The starting design is a nanobody that lies against a helix of the cobalamin biosynthesis protein CbiG from an unclassified Mesorhizobium.

Target: MELGEAMIIAGIGCRRAAGVEEILAAVRATLDHYQVAPERLAALATGSIKTGEPGIIEAAKQLNVPLKLVSSVELTKADNHALSVSERSLELTGVGSLSEAAALGAGGAGARLLGVRLAVGSVTCALAQTDGEISR

Starting nanobody: QVQLQESGGGLVQAGGSLRLSCAVSGIAASSALMYWYRQAPGKQRELVAIILRSGKTLYADSAKGRFTISRDNTKNTVYLQMDNLKPEDTAVYYCNAERGLASYWGQGTQVTVSS

Folding the sequences together gives this model.
């Protein structure tokens, strides 16, 4: 069996100071919603505006995956392919859905969303699939 | 071994209430993220509610204002109180525990809401 199959990236949107447990709960619920096995998760992603948010950093450590910070330029490009729009996200990040844009941005060219983001508490999570290495 | 056993389902008329229970053995329910999901026939399983290890509760939009998740640590049991039930709440309801990388599921309990 070939081990280089599609990788899954979880894009995270959250308000400032979202707790690690809330983020973990959102990621796990979103994986279950799209019937993705947890071992297929290759990375968490969020916008670079979330640099230093301890809950997201700790969630990535606990899931044993890297955290990818997506630049505002890459978020804007990715947002053209997002499935949902939030006015609060537009005000804070310049994109309609931070979680969808971050997942797509981290997945690079050819990444596609498995579906619309899910909201779990104050956290949104979206999944993108890529057929290759994570961008970077 | 970790086991989750749901109970409390049944047939109820619209507008009624039910309380589901998830009896947990093998781990402390307070050591896990505890979820209620539901799945209607032919539909995708969907999140209903979560109680975090801290006791904080989170709800899907379909459940807000009508459903309440809670945990009784002395009985090692998680509950879902469902009020103002609607026919669209008809589903099998599942309890799920996530601890570290491990995931545990109950067998489900049927809730049927008639008009």
């Amino acid at each position: 069996m070939e081990l280089g199959e599609a990788m899954i990236i979880a894009g995270i949107g959250c308000r400032r100071a979202a707790g690690v447990e809330e983020i973990l709960a959102a990621v796990r619920a979103t994986l279950d919603h799209y019937q993705v096995a947890p071992e297929r998760l290759a990375a968490l992603a969020t916008g670079s505006i979330k640099t230093g948010e301890p809950g997201i950093i700790e969630a990535a450590k606990q899931l044993n995956v890297p955290l990818k910070l997506v630049s505002s330029v890459e978020l804007t490009k990715a947002d053209n392919h997002a499935l949902s729009v939030s006015e609060r996200s537009l005000e804070l990040t310049g994109v309609g859905s931070l979680s969808e844009a971050a997942a797509l941005g981290a997945g690079g060219a050819g990444a596609r969303l498995l579906g619309v983001r899910l909201a779990v508490g104050s956290v949104t999570c979206a999944l993108a699939q890529t057929d290759g290495e994570i961008s970077r | 071994q970790v086991q989750l056993q749901e109970s409390g389902g049944g047939l109820v008329q619209a507008g009624g209430s039910l309380r589901l229970s998830c009896a947990v053995s093998g781990i402390a329910a307070s050591s896990a993220l505890m979820y209620w999901y539901r799945q209607a026939p032919g539909k995708q399983r969907e999140l209903v509610a979560i109680i975090l290890r801290s006791g904080k509760t989170l709800y899907a939009d379909s459940a807000k204002g009508r459903f309440t998740i809670s945990r009784d640590n002395t009985k090692n049991t998680v509950y879902l109180q469902m009020d103002n039930l609607k026919p669209e709440d008809t589903a099998v309801y599942y309890c799920n525990a996530e601890r570290g990388l491990a995931s545990y599921w109950g067998q489900g309990t049927q809730v049927t809401v008639s008009s």

Numbering is sequential along each chain and follows no antibody scheme. The binder's CDR1 and CDR2 loops gather around target Glu21, Glu22, Leu24 and Ala25, while CDR3 meets target Arg28. The framework reaches target Asp32, His33 and, in a nearby loop, Val120. All structures and outcomes here are computed predictions, unconfirmed by experiment.

Each design edits the baseline, meaning the best binder so far.

## Design 1: positions 35 and 56

Problem: Tyrosine 35 grazes target Leu24, Ala25, Arg28 and Ala29, and lysine 56 forms a salt bridge with target Glu22. How does changing tyrosine 35 to glutamate and lysine 56 to glutamine fare?

Solution: It is predicted to fare worse, and no reliable pose emerges. Losing the ring, losing the salt bridge or burying a new charge could each be responsible.

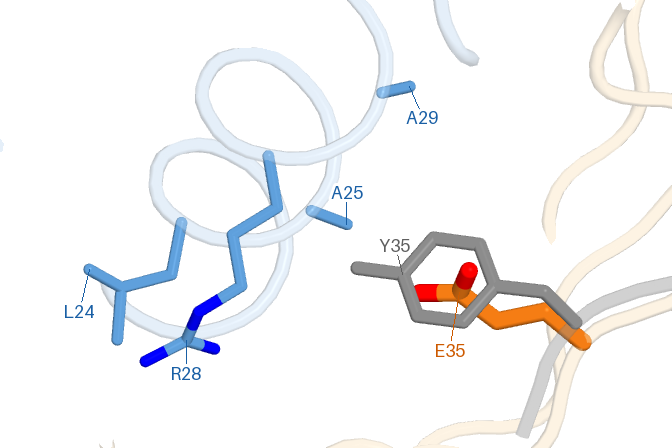
Tyrosine 35 (gray) to glutamate (orange), with target Leu24, Ala25, Arg28 and Ala29 in blue. These views use one predicted model apiece and draw its polar contacts as dashes; the text counts only contacts that most of the models share.

## Design 2: positions 33 and 100

Problem: Leucine 33 rests against target Glu21, Leu24 and Ala25, and the backbone of glycine 100 hydrogen-bonds to target Arg28. Does changing leucine 33 to isoleucine and glycine 100 to glutamine gain or lose affinity?

Solution: Neither, by prediction, so the baseline stays. Ile33 only brushes target Glu21 and Ala25, and Gln100 makes no consistent contact. These thinner contacts do not explain the tie.

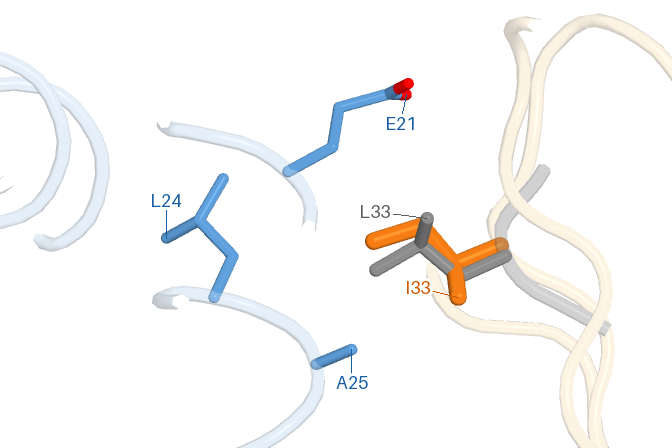
Leucine 33 to isoleucine, beside target Glu21, Leu24 and Ala25.

## Design 3: position 53

Problem: Arginine 53 in CDR2 holds target Glu21 through packing, a salt bridge and a backbone hydrogen bond. True or false: changing arginine 53 to tyrosine boosts affinity.

Solution: False; predicted affinity falls. The pose is uncertain, but a bulky ring may fit poorly beside that glutamate.

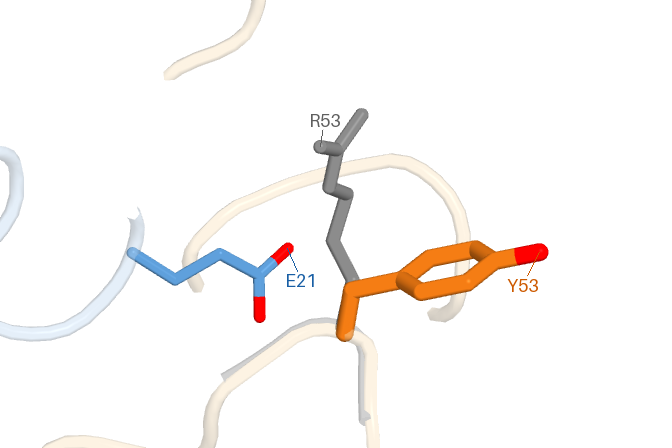
Arginine 53 to tyrosine, overlaid on the earlier pose beside target Glu21.

## Design 4: positions 33 and 102

Problem: Leucine 33 lies against target Glu21, Leu24 and Ala25, while alanine 102 has no stable target contact. How does changing leucine 33 to alanine and alanine 102 to serine compare with the baseline?

Solution: It is predicted to do worse, with no dependable pose. Alanine may be too small to cover the helix, though the serine could also contribute.

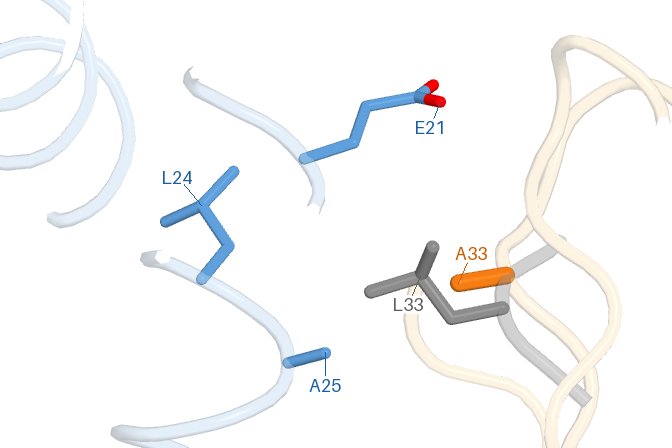
Leucine 33 to alanine, beside target Glu21, Leu24 and Ala25.

## Design 5: position 101

Problem: Leucine 101 in CDR3 just reaches target Arg28. Is affinity gained or lost on changing leucine 101 to lysine?

Solution: Predicted affinity is lost. The binder's placement is uncertain, but a positive charge near that arginine is plausibly unfavorable.

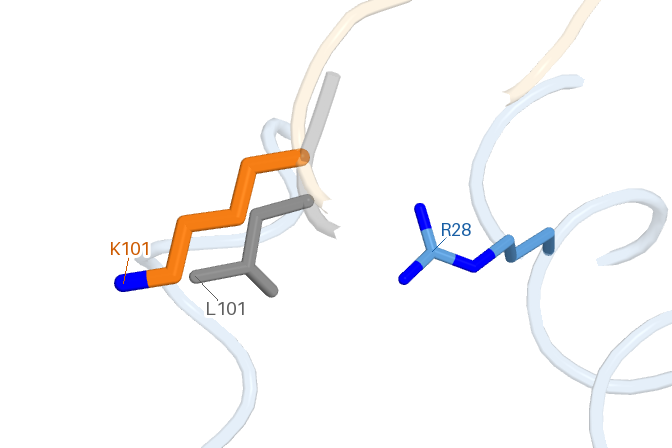
Leucine 101 to lysine, with target Arg28.

## Design 6: position 53

Problem: Arginine 53 still pairs with target Glu21. True or false: changing arginine 53 to histidine strengthens binding.

Solution: False; computed binding weakens, and no clear pose forms. Like tyrosine, histidine brings a rigid ring that may not suit this spot.

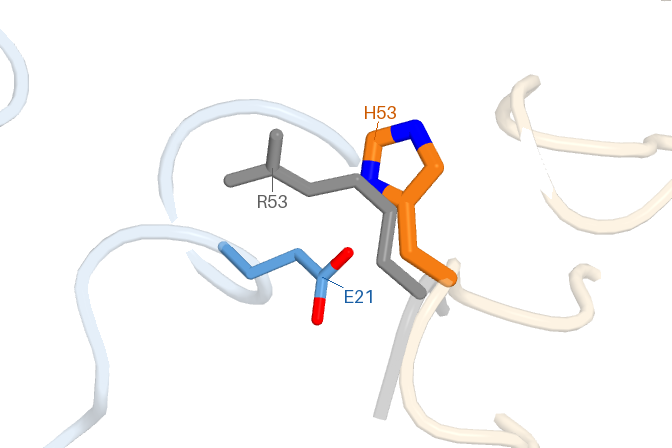
Arginine 53 to histidine, with target Glu21.

## Design 7: position 53

Problem: At the same contact with target Glu21, how does changing arginine 53 to leucine fare?

Solution: It fares worse in the prediction, again without a trustworthy pose. Leucine's side chain cannot hydrogen-bond to a carboxylate, which may explain the loss.

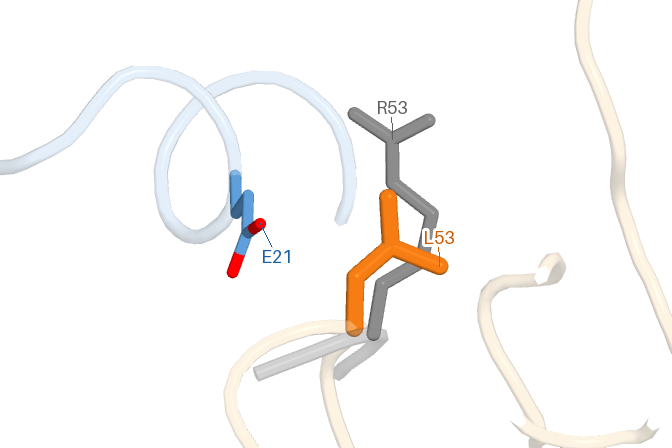
Arginine 53 to leucine, with target Glu21.

## Design 8: position 33

Problem: Leucine 33 covers target Glu21, Leu24 and Ala25. Does changing leucine 33 to valine raise or lower affinity?

Solution: Predicted affinity stays about level, and the baseline stands. Val33 packs only against target Glu21. Elsewhere, binder Leu47 gains target Ala29, binder Leu58 gains target Val120, and binder Tyr59 forms a backbone hydrogen bond with target Gly121. These additions may offset the smaller side chain.

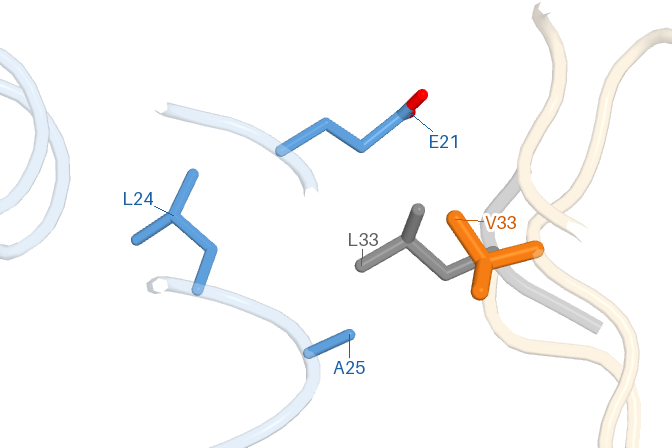
Leucine 33 to valine, beside target Glu21, Leu24 and Ala25.

## Design 9: position 58

Problem: Leucine 58 in CDR2 sits against target Glu22 and Gly121. True or false: changing leucine 58 to isoleucine boosts affinity.

Solution: True, predicted affinity rises greatly, and this becomes the baseline. Ile58 packs against target Val120 instead. Branching nearer the backbone probably fits the side chain to this hydrophobic partner.

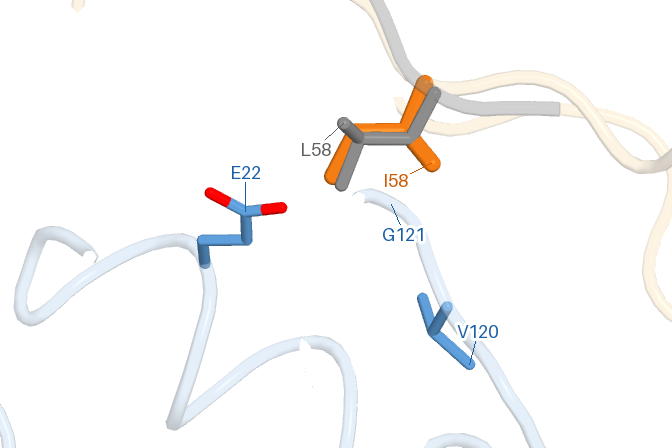
Leucine 58 to isoleucine, with target Glu22, Val120 and Gly121.

## Design 10: position 101

Problem: In the new baseline, leucine 101 rests on target Leu63. How does changing leucine 101 to arginine fare?

Solution: It is predicted to fare far worse. Arg101 merely skims target Arg28 and Glu39, although binder Ile58 gains contact with target Gly121. The likely cost is giving up a hydrophobic pairing of two leucines.

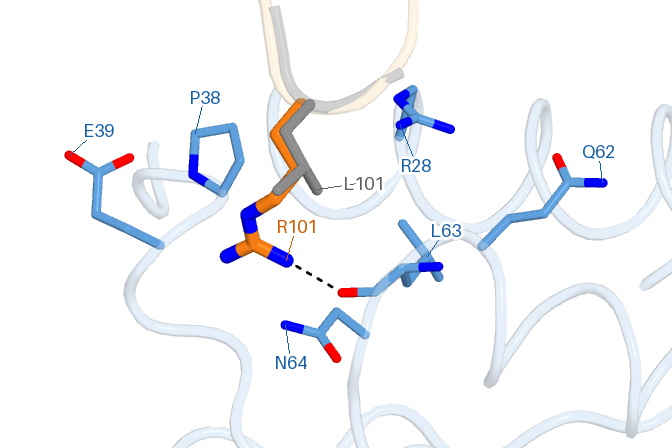
Leucine 101 to arginine, with target residues including Arg28, Glu39 and Leu63.

## Design 11: position 53

Problem: Arginine 53 packs against target Glu21 and forms a salt bridge with it. Does changing arginine 53 to threonine gain or lose affinity?

Solution: It gains predicted affinity and joins Ile58 in the baseline. Thr53 packs against target Glu21 and hydrogen-bonds to it through both backbone and hydroxyl. A compact donor apparently more than replaces the salt bridge, though tyrosine, histidine and leucine are judged on an earlier baseline.

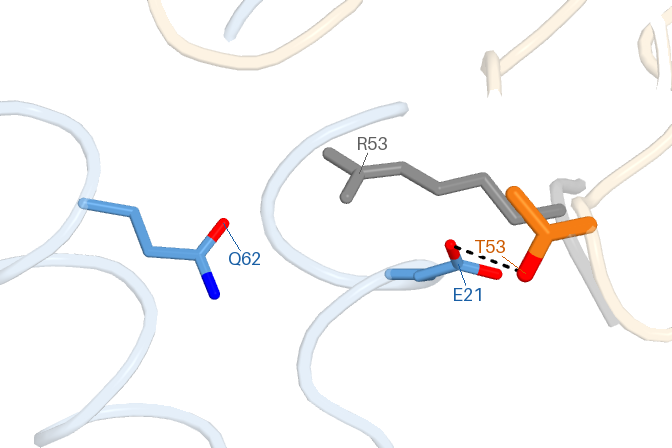
Arginine 53 to threonine, with target Glu21 and Gln62.

## Design 12: positions 28 and 33

Problem: The binder's alanine 28 makes no lasting target contact, while leucine 33 meets target Glu21, Leu24 and Ala25. True or false: changing alanine 28 to serine and leucine 33 to isoleucine improves affinity.

Solution: False; modelled affinity is about the same, and neither edit is kept. Ser28 finds no steady partner, and Ile33 packs only against target Glu21. Binder Tyr35 settles onto target Ala25, perhaps compensating.

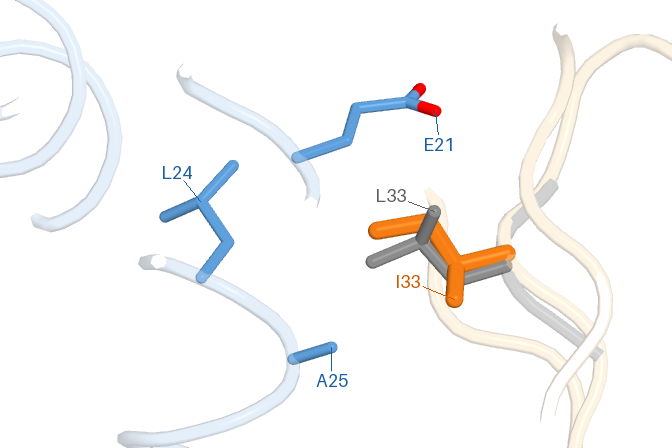
Leucine 33 to isoleucine, beside target Glu21, Leu24 and Ala25.

## Design 13: positions 58 and 101

Problem: Isoleucine 58 contacts target Val120, and leucine 101 contacts target Leu63. How does changing isoleucine 58 to lysine and leucine 101 to aspartate fare?

Solution: The prediction is far worse, with no reliable pose. Both edits put charges where hydrophobic side chains meet, a likely cause, but their shares cannot be separated.

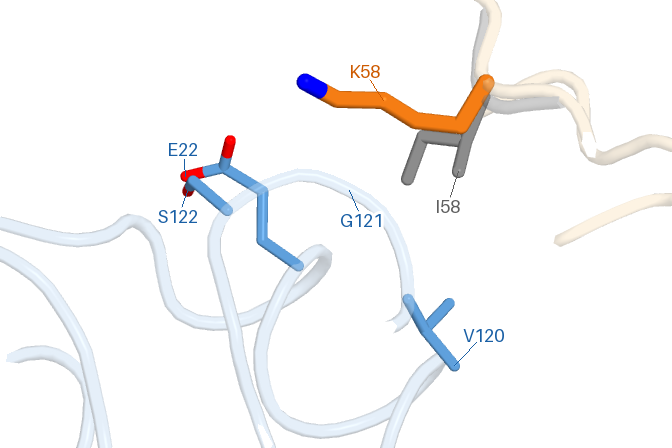
Isoleucine 58 to lysine, overlaid on the earlier pose with target Glu22, Val120, Gly121 and Ser122.

## Design 14: position 35

Problem: Tyrosine 35 lightly touches target Leu24, Ala25 and Arg28. Is affinity gained or lost on changing tyrosine 35 to threonine?

Solution: Predicted affinity drops sharply. Thr35 keeps no regular target contact, and binder Leu33 loses its packing against target Glu21. Despite its light contacts, the ring probably fills space and supports its neighbor.

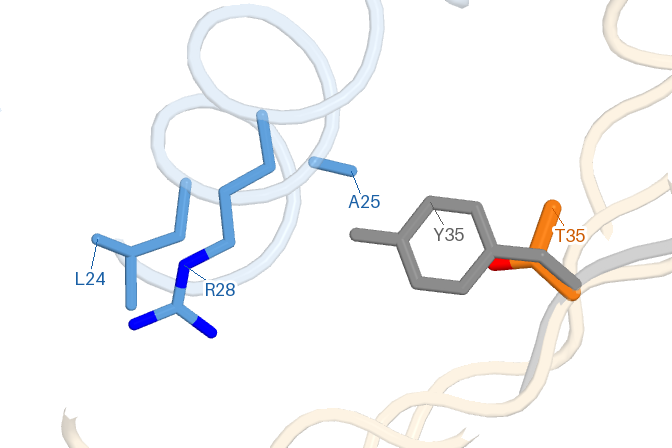
Tyrosine 35 to threonine, with target Leu24, Ala25 and Arg28.

## Design 15: positions 35 and 54

Problem: Tyrosine 35 grazes target Leu24, Ala25 and Arg28, and serine 54 brushes target Glu21. True or false: changing tyrosine 35 to phenylalanine and serine 54 to lysine boosts affinity.

Solution: True, predicted affinity rises, and both edits are kept. Phe35 packs against target Ala25 and Arg28, while Lys54 only brushes target Glu21. Removing the hydroxyl may seat the ring better, and lysine may add charge attraction, but neither edit is tested alone.

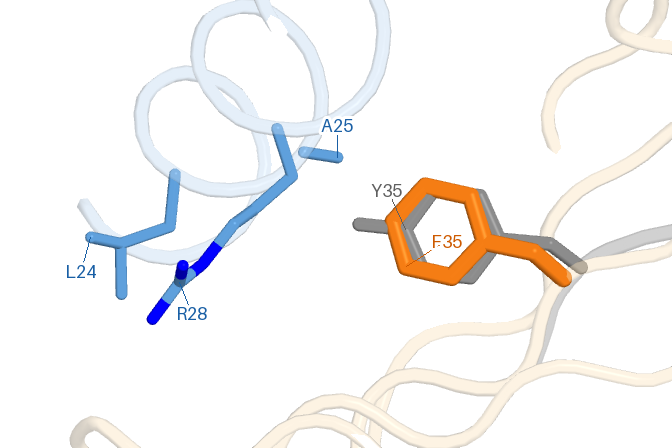
Tyrosine 35 to phenylalanine, with target Leu24, Ala25 and Arg28.

## What this target wants

Design 15 is the best overall, with far better predicted binding than the start. It carries leucine 58 to isoleucine, arginine 53 to threonine, tyrosine 35 to phenylalanine and serine 54 to lysine.

Final nanobody: QVQLQESGGGLVQAGGSLRLSCAVSGIAASSALMFWYRQAPGKQRELVAIILTKGKTIYADSAKGRFTISRDNTKNTVYLQMDNLKPEDTAVYYCNAERGLASYWGQGTQVTVSS

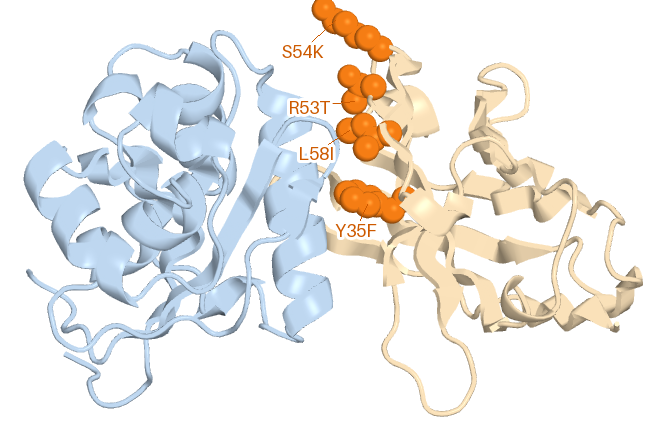
The final complex, with the target pale blue, the binder pale orange and the changed side chains as orange spheres.

The predictions favor hydrophobic side chains at binder positions 58 and 101: isoleucine against target Val120 and leucine against target Leu63. Along the helix, they favor an aromatic ring at 35 and a small hydrogen-bond donor, threonine, at 53 facing target Glu21. Position 33 appears to accept leucine, isoleucine or valine.

The modelled interface also retains salt bridges from binder Arg45, Lys56 and Glu98 to target Asp32, Glu22 and Arg28, respectively, with binder Tyr37 and Trp105 against that aspartate. None of these is tested in isolation.

The predictions argue against charge at 101, a small side chain at 35, and rings or leucine at 53. Lysine at 58, glutamate at 35 and alanine at 33 also look unfavorable, though that evidence comes only from paired edits.